# A nanobody against an AMP-binding enzyme C-terminal domain

The surface covered by the nanobody combined a strand and its adjoining acidic loop, a neighbouring loop, and one face of a helix. It belonged to an AMP-binding enzyme C-terminal domain-containing protein from Pentapetalae.

Target sequence: MMMCGSEKEVESVLYWNPAVNEAAVVAKPDKFYGVTPCAFVCLKSAGLDCSVPSEDIMEFCKERLPHFLAPKTVVFTEALPKTSTVQKFVLREIAMSVG

Starting nanobody: QVQLVESGGGLVQAGGSLRLSCAVSGRISSTYTMGWFRQAPGKEREFVATIYSSSGTTLYADSVKGRFTISRDTAKNMVFLQMNSLKIEDTALYYCAVPQYITINGVRIAAPNPYWGQGTQVTVSS

The two are predicted to dock like this:
Amino acid sequence: MMMCGSEKEVESVLYWNPAVNEAAVVAKPDKFYGVTPCAFVCLKSAGLDCSVPSEDIMEFCKERLPHFLAPKTVVFTEALPKTSTVQKFVLREIAMSVG
Amino acid sequence: QVQLVESGGGLVQAGGSLRLSCAVSGRISSTYTMGWFRQAPGKEREFVATIYSSSGTTLYADSVKGRFTISRDTAKNMVFLQMNSLKIEDTALYYCAVPQYITINGVRIAAPNPYWGQGTQVTVSS
Repeated sequence: MMMCGSEKEVESVLYWNPAVNEAAVVAKPDKFYGVTPCAFVCLKSAGLDCSVPSEDIMEFCKERLPHFLAPKTVVFTEALPKTSTVQKFVLREIAMSVG
Repeated sequence: QVQLVESGGGLVQAGGSLRLSCAVSGRISSTYTMGWFRQAPGKEREFVATIYSSSGTTLYADSVKGRFTISRDTAKNMVFLQMNSLKIEDTALYYCAVPQYITINGVRIAAPNPYWGQGTQVTVSS
């Protein structure tokens, strides 16, 4: 069962990437896998750096995590929706609407 | 449409300073995220500095941290890059850029094809 602990493990790995400013991971429903990790990533370049495609983030994670934990979806954002903490329910709704 | 025009480049000796300007015009939100990038001959364009729209937070590439300062004058629709303690390796064509975003549920998601200026040349000599 993919729980918030797994999300935190993936987030910890993403924070080691020097291009990443902030990241949050949620479970995205998937008709083939049940759920897959979906990473929302704020790059230090604010998404302006075309040389950091989503595949580079995915591969960075595959090298450092069991393959089933590596995100299948990466979405670049300007900022994460936060109050005192990241509002993951907002991110889950977006993850359901992106392909 | 958003248009970006950089200025302030030139020839400067190592250890010197320059201030780059980016004039922003056209249809843009009340605040905007902006970045400075540079490209040296034969190299890929690299990130230099970002100023975020909502917070005004600034972020820098490690190679320029402590030497460069990004700032904004929203009344004049201008963004600046103050470059101090210049090194020969800072020689490059410097671009300002503004991202395009798509908003979904209050979250700004990066869209392809940011707006870019034409660039201003900075040449640092020994």

Numbering runs sequentially along each chain, without an antibody scheme. At the start, CDR3 paired with the backbone of target F76 and E78 and reached I94 on the helix. All three CDRs met target E78, while CDR2, CDR3 and the framework shared the target's K44 to D49 loop. The structures and binding effects described here may be plausible, but all were computed and none measured.

## CDR2 and the residues around target E78

The first mutant, Y52R, ranked level with the starting design and was not kept. In CDR2, arginine preserved tyrosine's hydrogen bond to the target L43 backbone and its contact with A46, and traded packing against E78 for a bond to that residue's backbone. Lost contacts with target N21, K44 and S45 may have offset any gain.

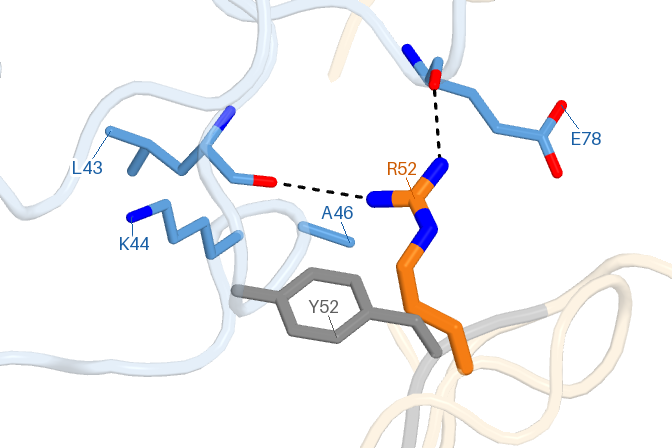
Y52R near target L43, K44, A46 and E78, with the old binder laid onto the new pose (old side chain gray, new orange, target blue). These views use one predicted model apiece and draw its polar contacts as dashes; a bond that most other predictions lack is treated as absent in the text.

Together, M34L, Y101A and R108N ranked worse, and no reliable pose emerged. In CDR3, Y101 had bonded to the target A46 backbone and R108 had formed a salt bridge with E78, whereas M34 in CDR1 had no steady contact. The CDR3 losses were plausible causes, though neither was isolated.

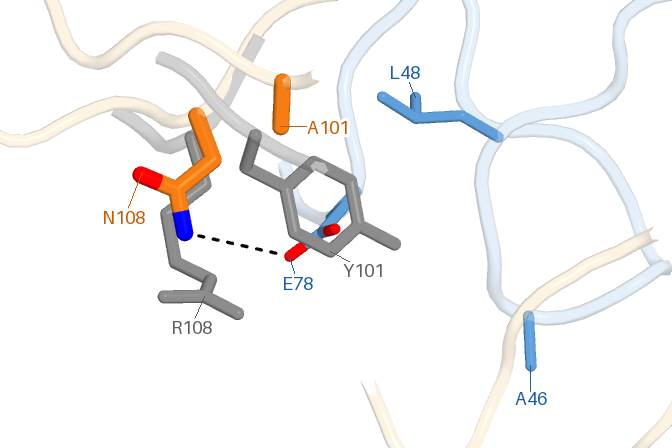
R108N and Y101A beside target A46, L48 and E78.

The mutant T33N, M34F and T50Y ranked far worse and also could not be placed with confidence. The threonines, in CDR1 and CDR2, had hydrogen-bonded to target E78 and the K44 backbone respectively, and larger replacements may not have fitted.

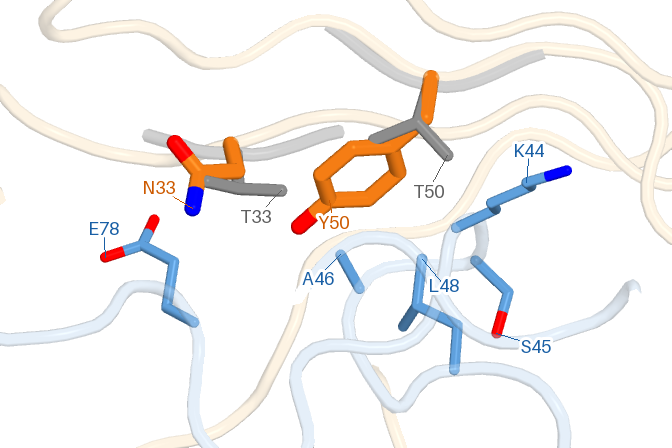
T50Y and T33N, laid onto the earlier pose, near target K44, S45 and E78.

Combining T33S, N105L and A110I gave a mutant that ranked better and became the working design. S33 kept the hydrogen bond to target E78, and Y101 gained one. In CDR3, L105 lay against target E93 as well as I94, while I110 retained the backbone bond to F76 and added packing against G47, T77 and E78. Fuller nonpolar coverage probably outweighed contacts lost at target K44 and S45, but no single substitution could be credited.

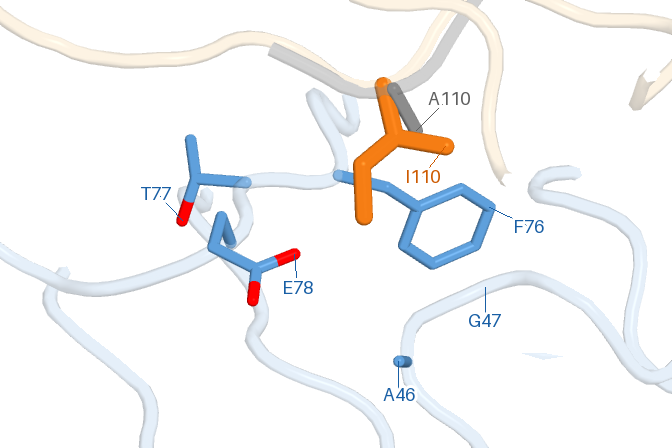
A110I among target G47, F76, T77 and E78.

## CDR2 and the flanks of CDR3

With Y52R, Q100G and N113Y, the design ranked far worse. Y52 had bonded to the backbone of target L43 and A46, but neither CDR3 residue had touched the target consistently. Without a dependable pose, the contacts could not explain the drop.

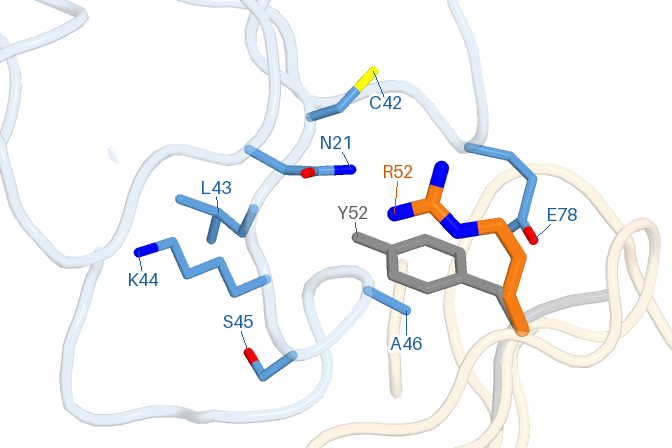
Y52R, laid onto the earlier pose, near target N21, L43, A46 and E78.

Q100G alone ranked worse. Neither residue made steady target contact, yet binder Y101 next door lost its hydrogen bond to target E78. Glycine frees the backbone, so it may have loosened the loop that positioned the tyrosine.

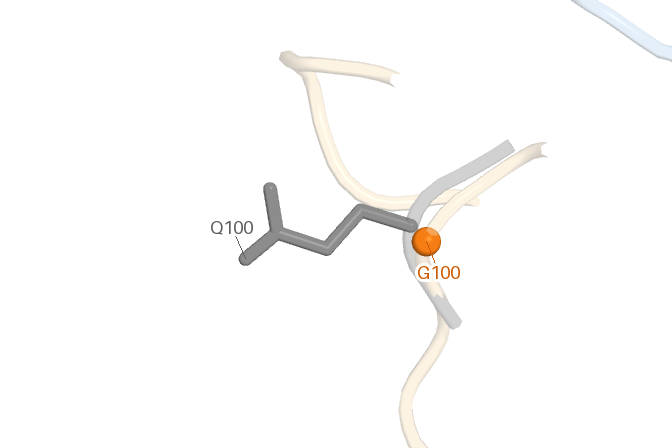
Q100G, with no target residue close enough to draw.

Y52R alone ranked better this time and was carried forward. Arginine bonded to the backbone of target L43 and E78, giving up tyrosine's contacts with K44 and A46. Its reach and positive charge may have suited the acidic loop. Since the same substitution had been neutral at the start, its value apparently depended on the surrounding sequence.

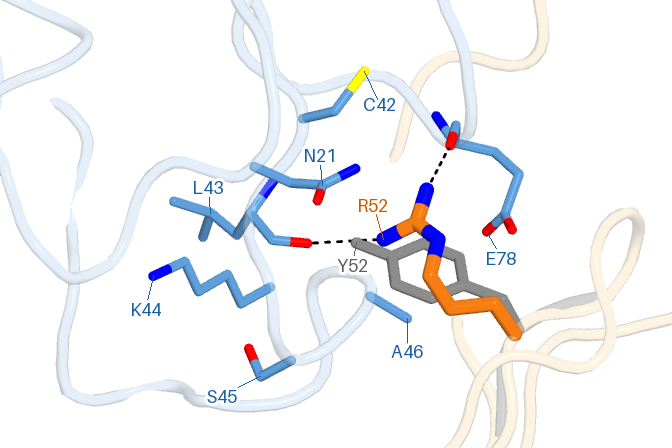
Y52R beside target N21, L43, K44, A46 and E78.

## CDR1 and its neighbouring loops

S33Q, T50S and I109T together ranked far worse. Q33 rested on target A46 and L48 instead of bonding to E78, and S50 only grazed the loop where threonine had packed against L48. T109 still met target V75, but brought a hydroxyl to a nonpolar contact. Any of these could have contributed.

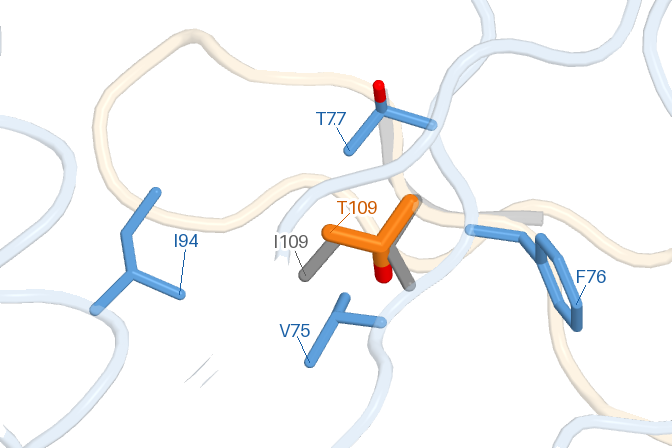
I109T near target V75, F76, T77 and I94.

The combination of M34A, S55D and I102T ranked better, and all three joined the working design. Position 34 still only brushed target L48, and the other two, in CDR2 and CDR3, had no steady contact before or after. Binder R52, however, exchanged its bond to the target E78 backbone for hydrogen bonding and packing with N21, suggesting an indirect benefit.

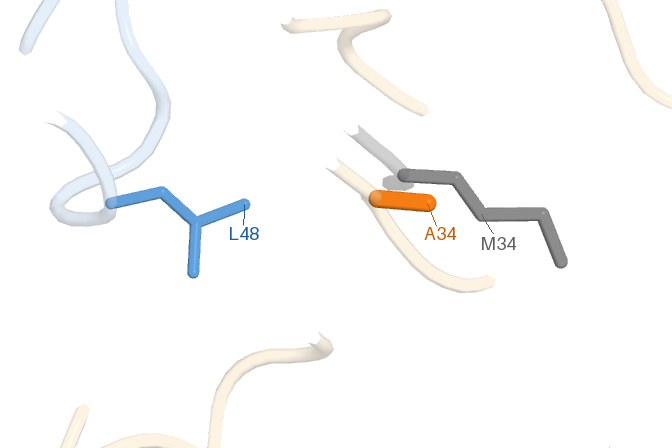
M34A beside target L48.

## CDR3 along the target strand and helix

A mutant carrying R52E, L105I and I110G ranked far worse and yielded no trustworthy pose. It reversed the charge facing target N21, reshaped the side chain against E93 and I94, and removed the one covering F76 to E78. With three regions disturbed, the cause remained open.

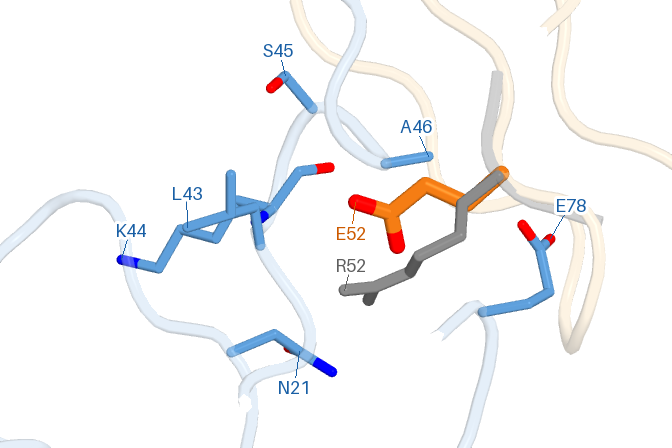
R52E, laid onto the earlier pose, near target N21, L43 and E78.

S33N with V107A and I110V also ranked far worse. N33 lay against target A46, and binder positions 33, 53 and 101 all lost hydrogen bonds to E78. V107 had nestled among target T77, P81 and I94, whereas alanine scarcely reached I94. V110 held the strand but no longer covered target E78, so both polar and nonpolar losses probably mattered.

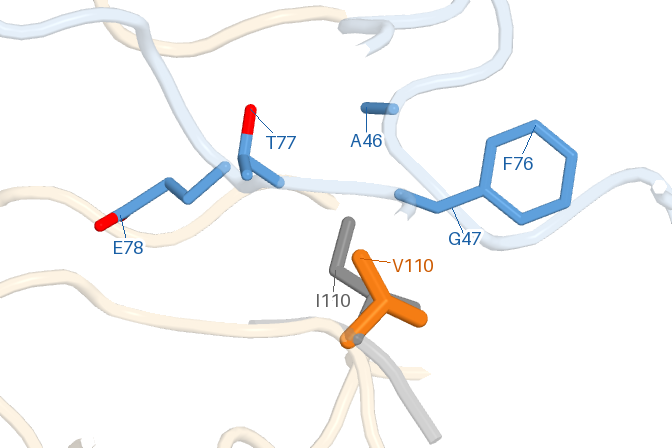
I110V against target G47, F76, T77 and E78.

Introducing S33K, V107I and I110K made the design rank far worse, with its placement uncertain. Although lysine can pair with glutamate, these lysines replaced a short hydrogen bond and a snug nonpolar contact at target E78. Whether the larger I107 fitted by the helix could not be judged separately.

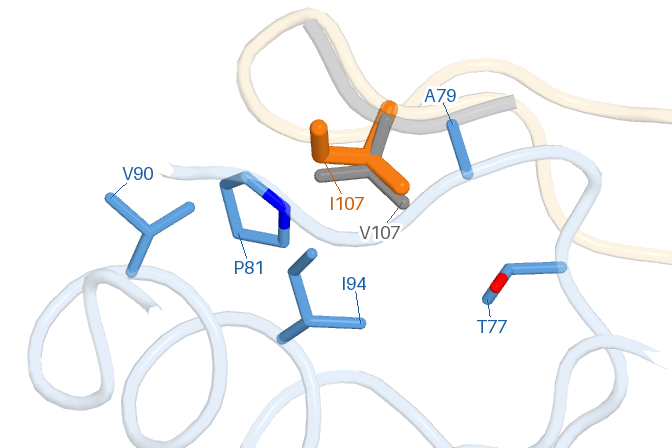
V107I near target T77, A79, P81, V90 and I94.

I109V left the ranking about unchanged and was not adopted. Valine packed against target V75 as isoleucine had, suggesting that the extra carbon was dispensable.

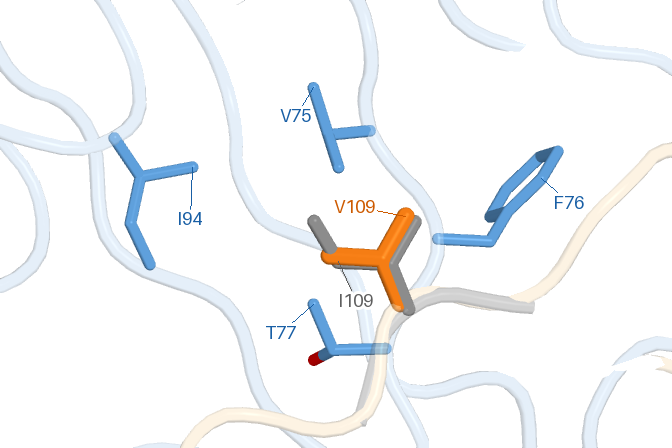
I109V beside target V75, F76, T77 and I94.

I110L ranked far worse. Leucine kept the backbone bond to target F76 and touched G47, but lost packing against T77 and E78, while binder Y101 lost its bond to E78. A salt bridge regained between binder R108 and target E78 did not compensate. Because the two side chains are isomers, shape was the likely cause: isoleucine branches nearer the backbone and favors extended strands.

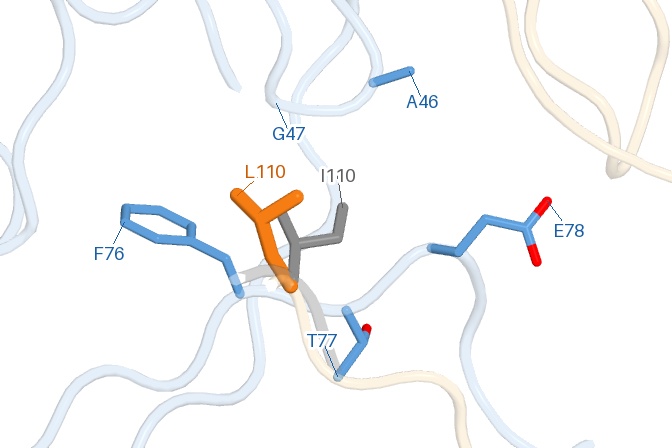
I110L among target G47, F76, T77 and E78.

## The contacts at target N21 and E78

The reversion R52Y ranked far worse. Tyrosine returned to the target L43 backbone and A46, and the hydrogen bond and packing at N21 disappeared. Arginine's reach to that residue seemed to have become important in this background.

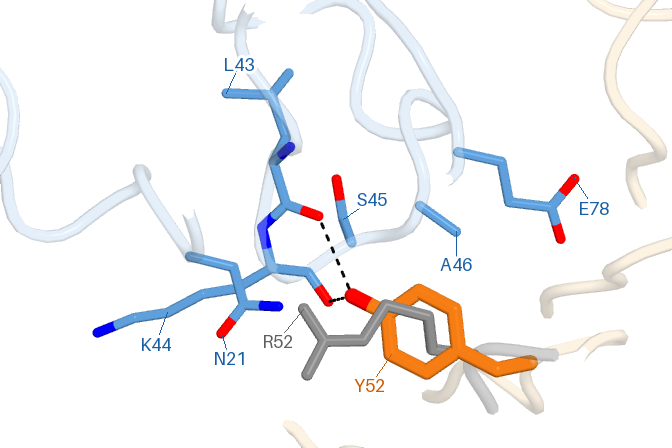
R52Y near target N21, L43, A46 and E78.

The mutant L105P, R108M and I110R ranked far worse too. Proline lost contact with target E93 and I94, methionine stopped packing against E78, and R110 engaged G47 in place of T77 and E78. The backbone bonds to target F76 and E78 survived, implying that strand pairing needed support from side chains.

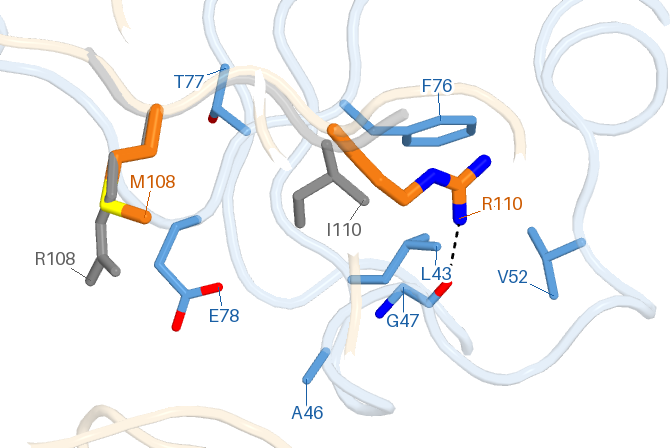
I110R and R108M beside target G47, F76, T77 and E78.

When R52E, I104V and R108N were combined, the design ranked far worse. E52 met target S45 rather than N21, and N108 kept only its backbone bond to E78, while V104 preserved the contact with I94. Repulsion between binder E52 and target E78 may have added to the lost contacts.

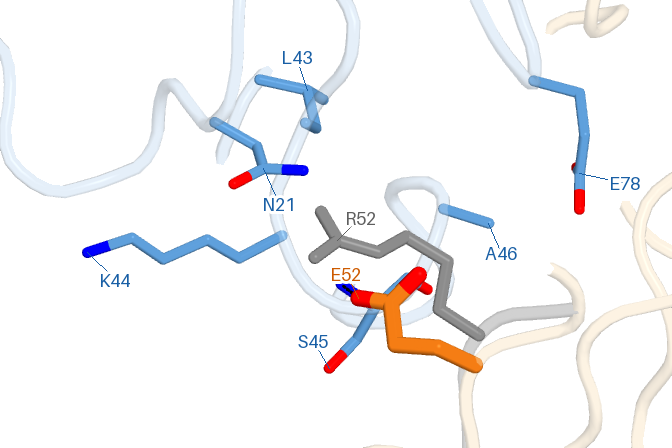
R52E near target N21, S45 and E78.

S53G ranked about the same, leaving the working design unchanged. This CDR2 position lost its side-chain hydrogen bond to target E78 but kept its backbone bond. Binder S54 gained a backbone bond and packing with the same glutamate, which may have compensated.

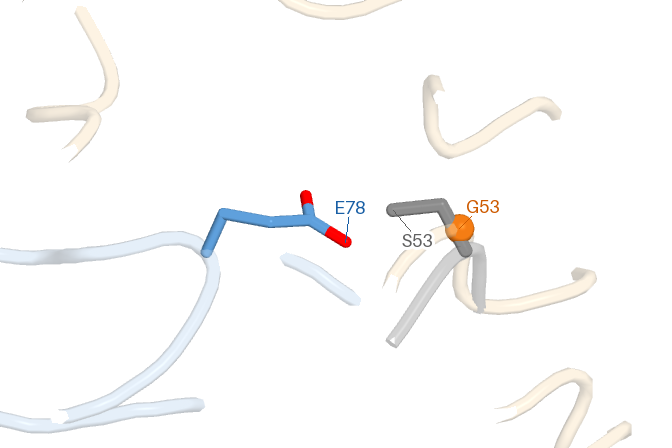
S53G beside target E78.

## The whole interface

The best design carried T33S, M34A, Y52R, S55D, I102T, N105L and A110I. It ranked far better than the start, and its interface was predicted with confidence.

Final nanobody: QVQLVESGGGLVQAGGSLRLSCAVSGRISSTYSAGWFRQAPGKEREFVATIRSSDGTTLYADSVKGRFTISRDTAKNMVFLQMNSLKIEDTALYYCAVPQYTTILGVRIIAPNPYWGQGTQVTVSS

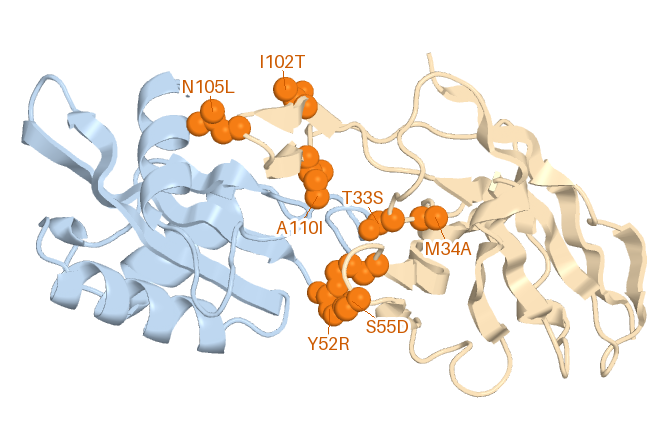
The final complex, with the target pale blue, the binder pale orange and side chains that differ from the start as orange spheres.

The predictions favored a CDR3 that paired with the backbone of target F76 and E78 and covered the surrounding surface with well-fitted nonpolar side chains. Isoleucine at binder position 110 was the clearest preference, whereas 109 accepted isoleucine or valine. Binder I104, L105 and V107 covered the helix, although none was varied alone, and F37, T50, P99 and P114 surrounded target L48.

Around target E78, the favored arrangement was a network of hydrogen bonds from binder S33, S53 and Y101, with R108 packed alongside; the hydroxyl at 53 was dispensable. Arginine at binder position 52, reaching target N21, was strongly preferred to tyrosine in the final background.

The predictions argued against leucine at binder position 110 and glycine at 100. On the weaker evidence of combined substitutions, they also disfavored larger side chains at 33, negative charge at 52, replacement of R108, and smaller or charged residues at 110.